User: The target is a Rieske (2Fe-2S) protein from the Terrabacteria group.

Target sequence: MAGVRHRPASSTLVSVAVEYRVGPLDLIPERGGILAVAGDVEVGVFRLGGELRAYENRCRHQGGPVCTGEILGRYEAVLEPDGTIAGERVVDAEPRLVCPWHGWEYDLATGRCASDRRFSLKRYQVSVREGDVYVHV

Starting binder: GPRPRIDIVVDPNEYDEDGQVIYNIYVNIIDKDGRTVVITLEFTDEDEYERVLRLLRALAAEFNQ

Predicted structure:
Amino acid sequence: MAGVRHRPASSTLVSVAVEYRVGPLDLIPERGGILAVAGDVEVGVFRLGGELRAYENRCRHQGGPVCTGEILGRYEAVLEPDGTIAGERVVDAEPRLVCPWHGWEYDLATGRCASDRRFSLKRYQVSVREGDVYVHV
Amino acid sequence: GPRPRIDIVVDPNEYDEDGQVIYNIYVNIIDKDGRTVVITLEFTDEDEYERVLRLLRALAAEFNQ
Repeated sequence: MAGVRHRPASSTLVSVAVEYRVGPLDLIPERGGILAVAGDVEVGVFRLGGELRAYENRCRHQGGPVCTGEILGRYEAVLEPDGTIAGERVVDAEPRLVCPWHGWEYDLATGRCASDRRFSLKRYQVSVREGDVYVHV
Repeated sequence: GPRPRIDIVVDPNEYDEDGQVIYNIYVNIIDKDGRTVVITLEFTDEDEYERVLRLLRALAAEFNQ
């Protein structure tokens, strides 16, 4: 149908994820993770505050293996009333996953890039059944 | 074990390779045995996303009663 063209303002995609078993829940340490292969992708599965998070092992910078990186606490400046820096404190409740290639940092809880909030790791849903962890890709 | 249920999950926004924001809704359909089917809905329009999210949450609340 050619003629008057309505410019689409959006796109909508609907898909059904494929389930892949990752392993026993007990093997995933708090504030740590494991790697698993789910079809054609490698996924890091992390535990934070008792909840699970799964991210594709592909950094938004240049595709580095971000899920093999260290998990570090976040530093926050402490200010004097006049705005000068009084010191620093560690905010352990907001850990960062750090890509080993170039040090890009991602909030572990959400996957969002700390230095450029427009980027995020690809995230997958996770479920637990009979003590086993599954990722849905 | 648990009753069948529908959980509506949203995550922080994602961005594609061009920086276009992507809004995701996950519809987790959980049977009586705990098996889960995940339906993913992706949007690039915030108004569509918010409207569909509102409807899905209402649907899940009704189903989960």

Reply: Every structure and binding outcome here is predicted rather than measured.

User: What does I39L+D45N do to the binder?

Reply: I39 grazes target V14, S15 and V16, and D45 grazes target S10. The variant is level by the score, so the parent sequence stays. L39 rests against target V16, apparently adding little, while N45 remains peripheral.

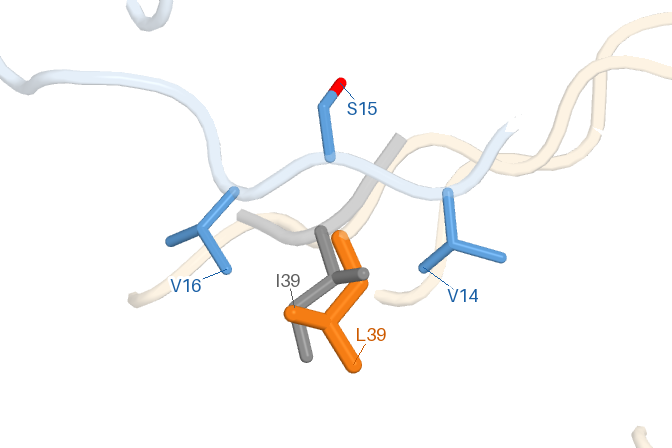
I39L beside target V14, S15 and V16, with the old side chain gray, the new one orange and target residues blue. Each close-up shows one of several predicted models, with close polar atoms joined by dashes; some don't hold up in repeat predictions, and the text doesn't count them.

User: And R35Q+D45A?

Reply: R35 lies against target R129, positive beside positive, and D45 skims target S10. Predicted affinity is essentially unchanged, and neither change is kept. Q35 still meets R129, without the repulsion, while A45 has no lasting contact. Removing these charges seems insufficient.

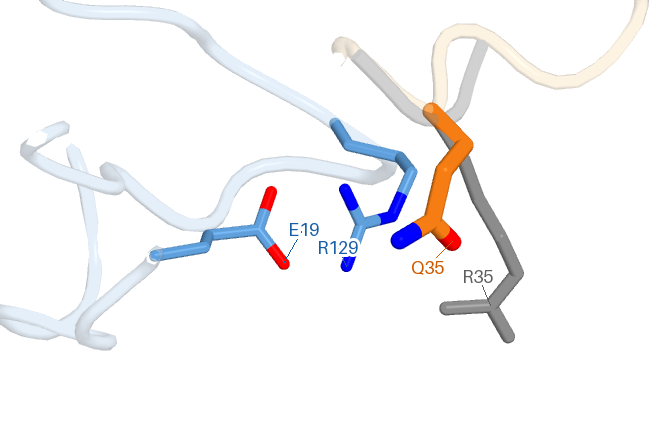
R35Q near target E19 and R129.

User: What about V9D+R35K?

Reply: V9 only brushes target Q125, and R35 sits against target R129. This pair is predicted to boost binding and becomes the parent sequence. D9 forms a salt bridge with target R123 and a hydrogen bond with Q125. K35, still beside R129, gains a salt bridge to target E19. Either new charge pairing could explain the gain.

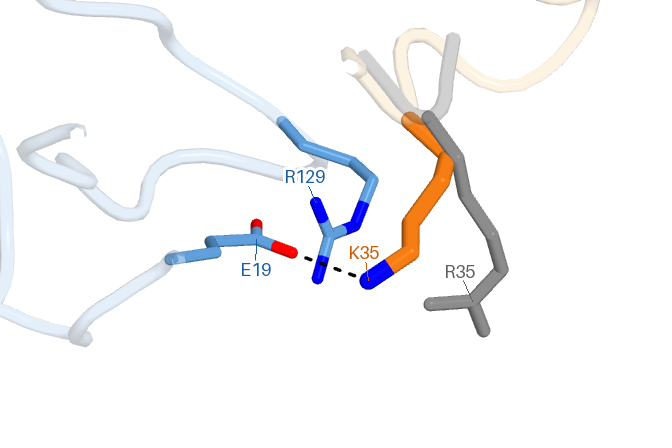
R35K with target E19 and R129.

User: How does V38M+T40L fare?

Reply: V38 and T40 pair their backbones with target A17 and S15, respectively, and V38 nestles against target Q125 and H136. Predicted affinity decreases sharply, so the variant is dropped. It has no reliable placement on the target; the longer side chains may disturb the strand pairing.

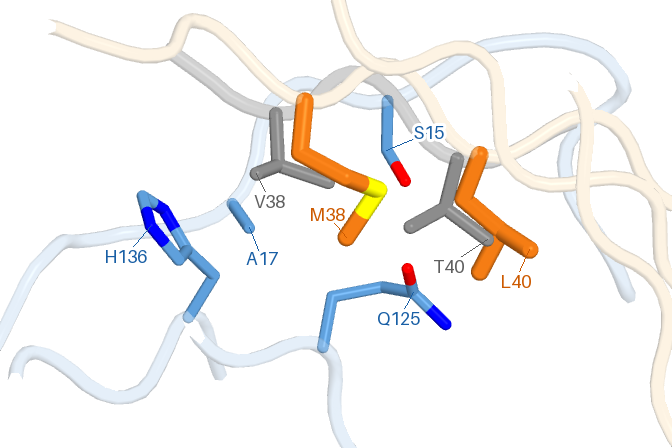
V38M+T40L with target S15, A17, Q125 and H136.

User: What happens with D11E+E14Q+Y15L+V38T?

Reply: D11 forms a salt bridge with target R123, E14 grazes target R118, Y15 leans on R118, and V38 meets target A17, Q125 and H136. The variant is far inferior by the score and is discarded. E11 hardly reaches R123, Q14 meets target S120, and L15 stays on R118. T38 keeps valine's contacts and hydrogen-bonds to H136, while binder K35 loses target E19. The lost salt bridges may matter, but no change is isolated.

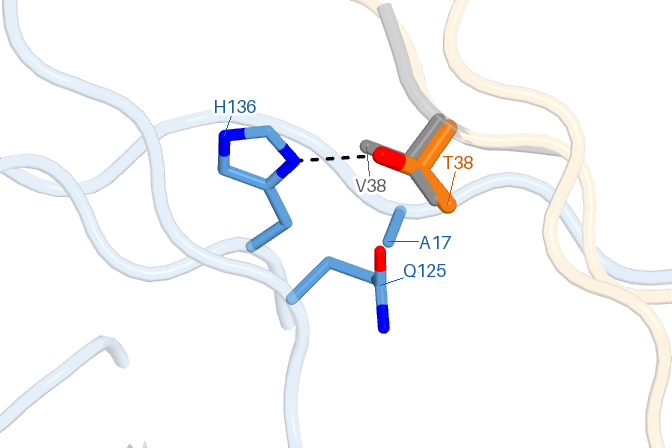
V38T beside target A17, Q125 and H136.

User: And D11A+K35N+V37A+V38R?

Reply: D11 and K35 pair with target R123 and E19, V37 skims target V16, and V38 rests on target Q125 and H136. These changes are predicted to diminish binding greatly, and none is kept. No dependable complex emerges. Removing charged partners or crowding position 38 could be responsible.

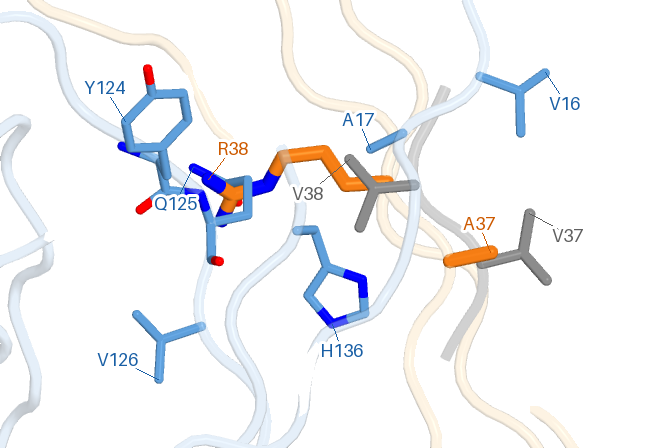
V38R+V37A, laid onto the parent's pose, near target V16, A17, Q125 and H136.

User: What does D9F+V38I do?

Reply: D9 bonds to target R123 and Q125, and V38 also touches Q125. The variant is far inferior by the score, so the parent sequence stands. Its position is uncertain, but phenylalanine cannot replace aspartate's polar bonds, so isoleucine need not be the cause.

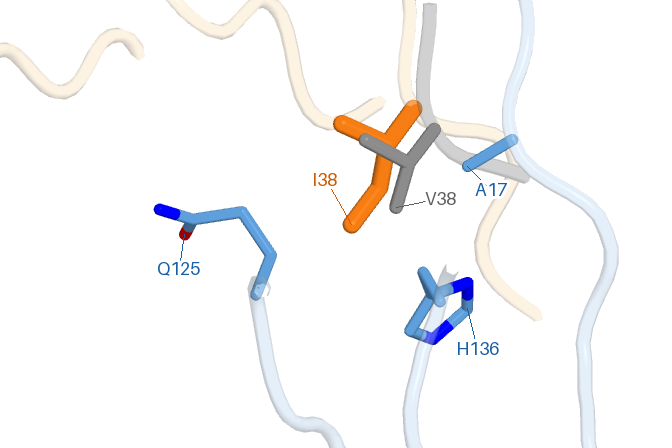
V38I with target A17, Q125 and H136.

User: How about Y26L+V38S?

Reply: Y26 and V38 both lie against target Q125, with V38 also on target H136. Predicted affinity decreases steeply, and the pair is dropped. No trustworthy pose results; smaller side chains may leave this patch poorly covered.

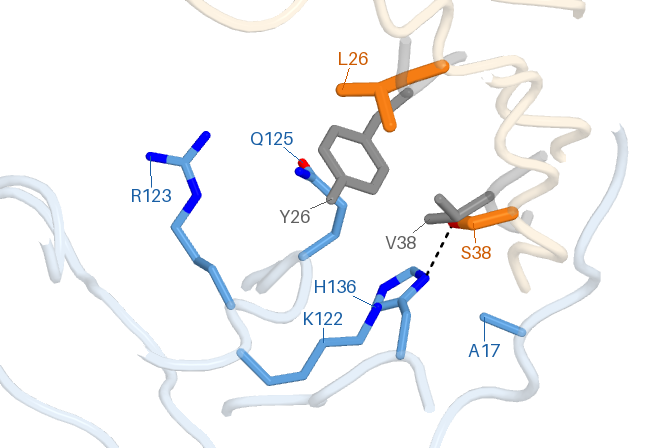
Y26L+V38S near target A17, R123, Q125 and H136.

User: And E14Q+Y26F?

Reply: E14 brushes target R118, and Y26 rests on target Q125. Superior by the score, this variant becomes the parent sequence. Q14 hydrogen-bonds to the backbone of target L121, and F26 stays on Q125, suggesting the hydroxyl is dispensable. Binder N13 shifts its backbone hydrogen bond from target R112 to S120. A better fit here may outweigh the salt bridges lost from binder D11 and E42.

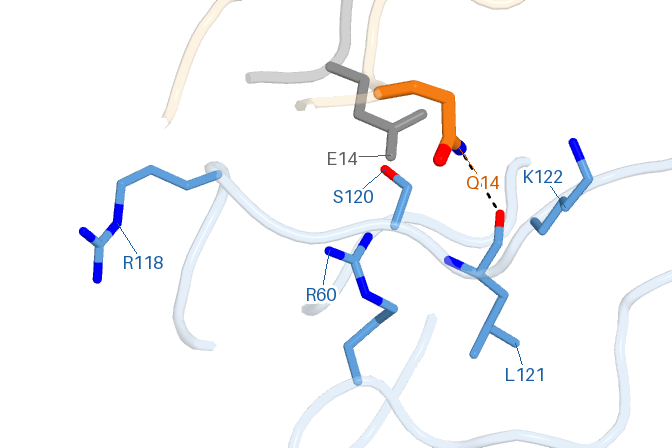
E14Q among target R60, R118, S120, L121 and K122.

User: What comes of D33G+T36S?

Reply: D33 grazes target R129, while T36 sits against target S127 and H136. The pair is predicted to diminish binding severely and is discarded. G33 remains marginal, and S36 hydrogen-bonds to both of threonine's partners. The contacts hardly explain the drop; a lost methyl group or a floppier loop might.

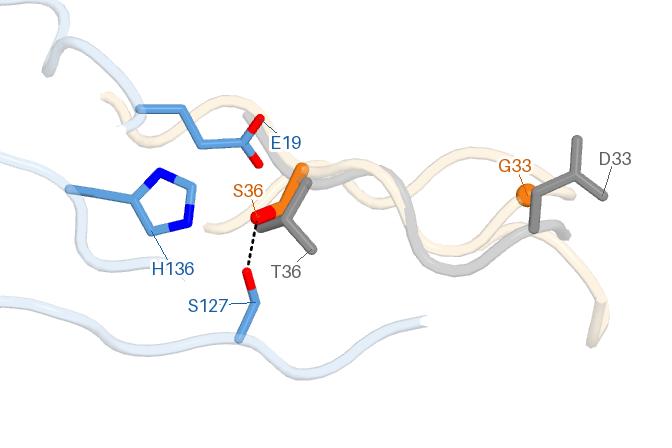
D33G+T36S near target E19, S127 and H136.

User: What about N24T+T40H?

Reply: N24 has no persistent target contact, and T40 pairs backbones with target S15. Predicted affinity holds about steady, leaving the parent sequence in place. T24 also lacks a partner. H40 preserves the pairing and adds contact with target A17, with no evident benefit.

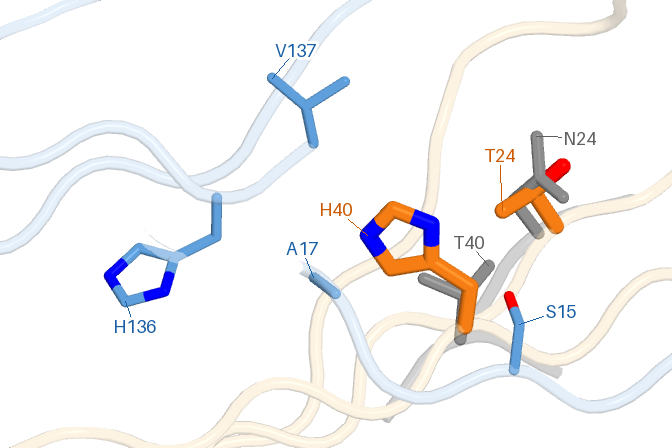
N24T+T40H with target S15, A17, H136 and V137.

User: And G34W+T44Y?

Reply: G34 skims target V128 and R129, while T44 hydrogen-bonds to the backbone of target S11 through both backbone and side chain. By the score, the variant is far inferior, and it is dropped. W34 meets R129, and Y44 trades S11 for target R7. Binder K35 loses target E19 and R129. Both ends of the binder's pairing strand are probably disturbed.

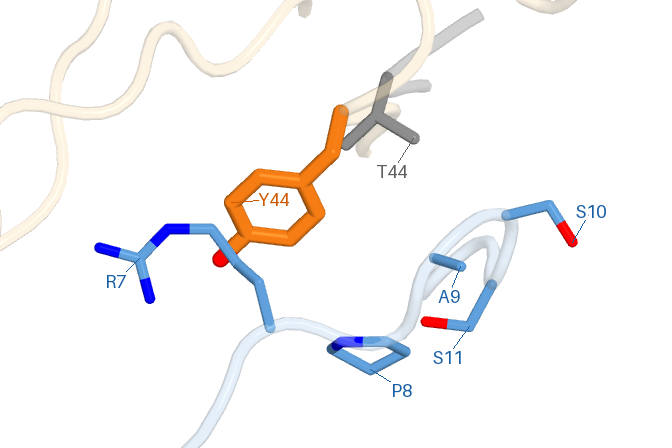
T44Y beside target R7, S10 and S11.

User: How does Q14E+K35R compare?

Reply: Q14 bonds to the backbone of target L121, and K35 pairs with target E19. Predicted affinity decreases, so Q14 and K35 stay. E14 instead forms a salt bridge with target K122, while R35 loses E19 and remains beside target R129. The new bridge apparently cannot offset the losses.

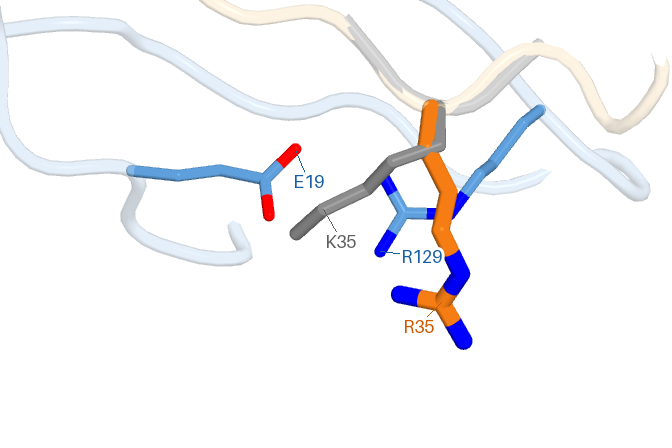
K35R near target E19 and R129.

User: What does Y15Q+K35L do?

Reply: Y15 leans on target R118, and K35 contacts target E19 and R129. The variant is predicted to diminish binding greatly and is set aside. Q15 meets target F119 and makes a backbone hydrogen bond with target R60. L35 takes over target S127 and H136 from binder T36, suggesting an unfavorable shift in the binder's seating.

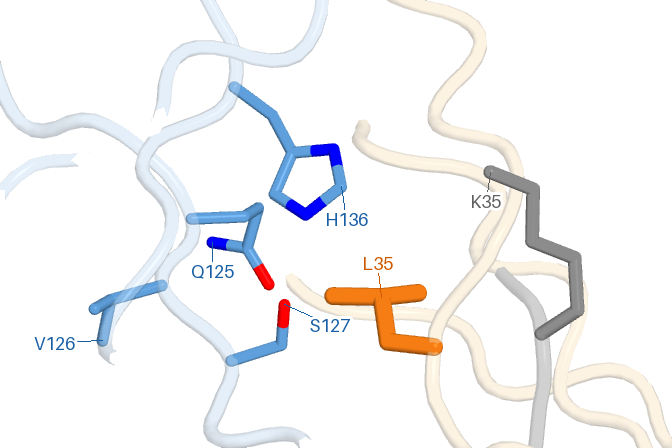
K35L near target Q125, S127 and H136, with the parent binder laid onto the new pose.

User: And D9E+N28L?

Reply: D9 and N28 both hydrogen-bond to target Q125, and D9 pairs with target R123. Predicted affinity decreases sharply, and neither change is kept. E9 loses the salt bridge and scarcely reaches Q125, while L28 touches Q125 without bonding. Binder V10 also loses its backbone bond with R123. This patch seems to need precisely placed polar groups, beyond charge alone.

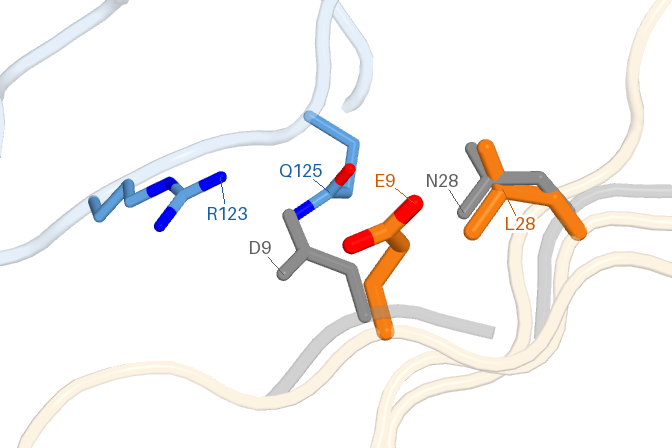
D9E+N28L with target R123 and Q125.

User: What happens with D7R+N24T+T40H+L41I?

Reply: D7 and N24 lack stable target contacts, T40 pairs with target S15, and L41 brushes target L13 and V14. Predicted affinity increases, making this the parent sequence. Binder R7 hydrogen-bonds to target Q125, H40 adds target A17, I41 settles against V14, and T24 remains unengaged. Binder Q14 and Y15 gain target K122 and F119, respectively. Since N24T+T40H alone is neutral, D7R or L41I probably contributes, perhaps in concert with that pair.

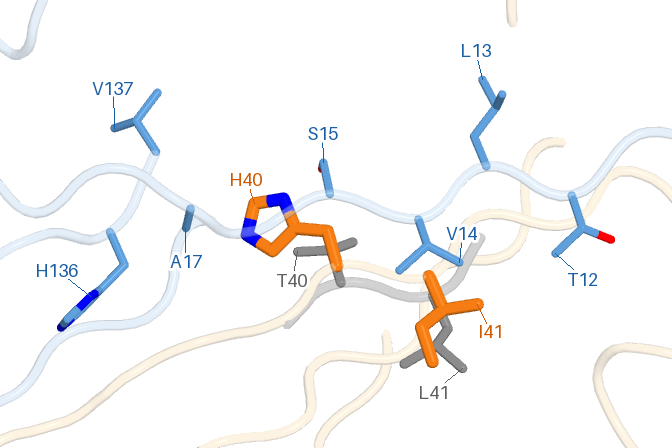
T40H+L41I beside target L13, V14, S15 and A17.

User: How about N13D+Q14E+K35R+H40T?

Reply: N13 skims the target's loops, Q14 hydrogen-bonds to target R60, S120 and L121, K35 pairs with target E19, and H40 rests on target A17. The variant is inferior by the score and is not kept. D13 stays marginal, E14 trades its hydrogen bonds for a salt bridge with R60, R35 loses E19, and T40 loses A17. Binder R7 also releases target Q125. Any of these losses could contribute.

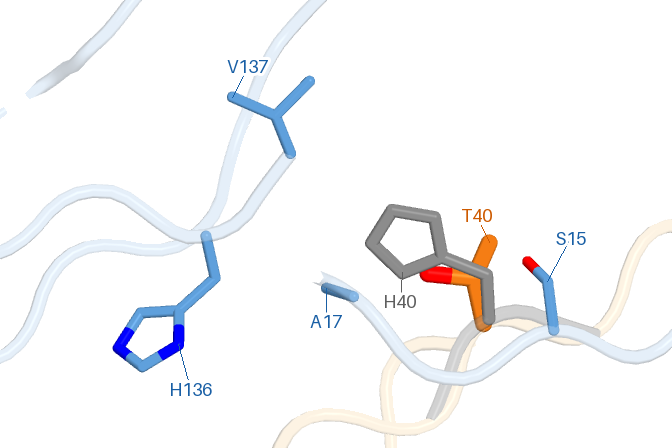
H40T with target S15, A17, H136 and V137.

User: Which design is best overall, and what does this target want?

Reply: The best carries D7R+V9D+E14Q+N24T+Y26F+R35K+T40H+L41I. It is far superior to the start by the score, with a confidently predicted interface.

Its sequence is: GPRPRIRIDVDPNQYDEDGQVIYTIFVNIIDKDGKTVVIHIEFTDEDEYERVLRLLRALAAEFNQ

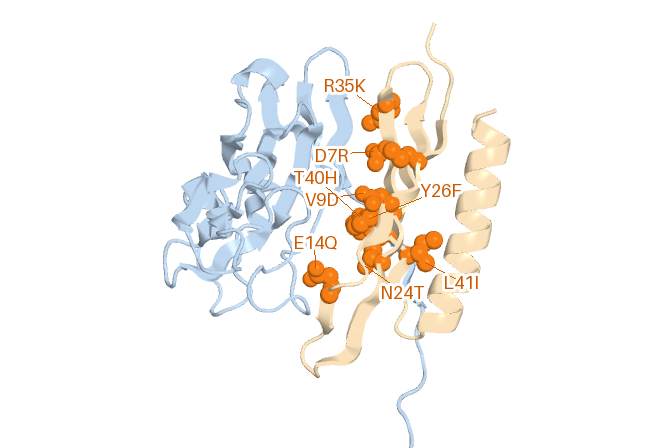
The final complex, with the target pale blue, the binder pale orange and side chains that differ from the start as orange spheres.

The predictions favor a binder strand whose positions 38, 40, 42 and 44 pair backbones with target A17, S15, L13 and S11. Compact, branched side chains suit it: T36, V38, I41 and T44. Position 40 accepts threonine or histidine.

Around target R123 and Q125, they favor a short acid at binder position 9, hydrogen-bonding side chains at 7 and 28, and an aromatic ring at 26. Binder Q14 offers a neutral amide to the backbone of target S120 and L121, binder Y15 covers target R118 and F119, and binder K35 reaches target E19.

The predictions argue against replacing binder V38, enlarging D9 or T44, trimming T36 or Y15, and restoring E14 with R35, although each warning rests on changes made in combination.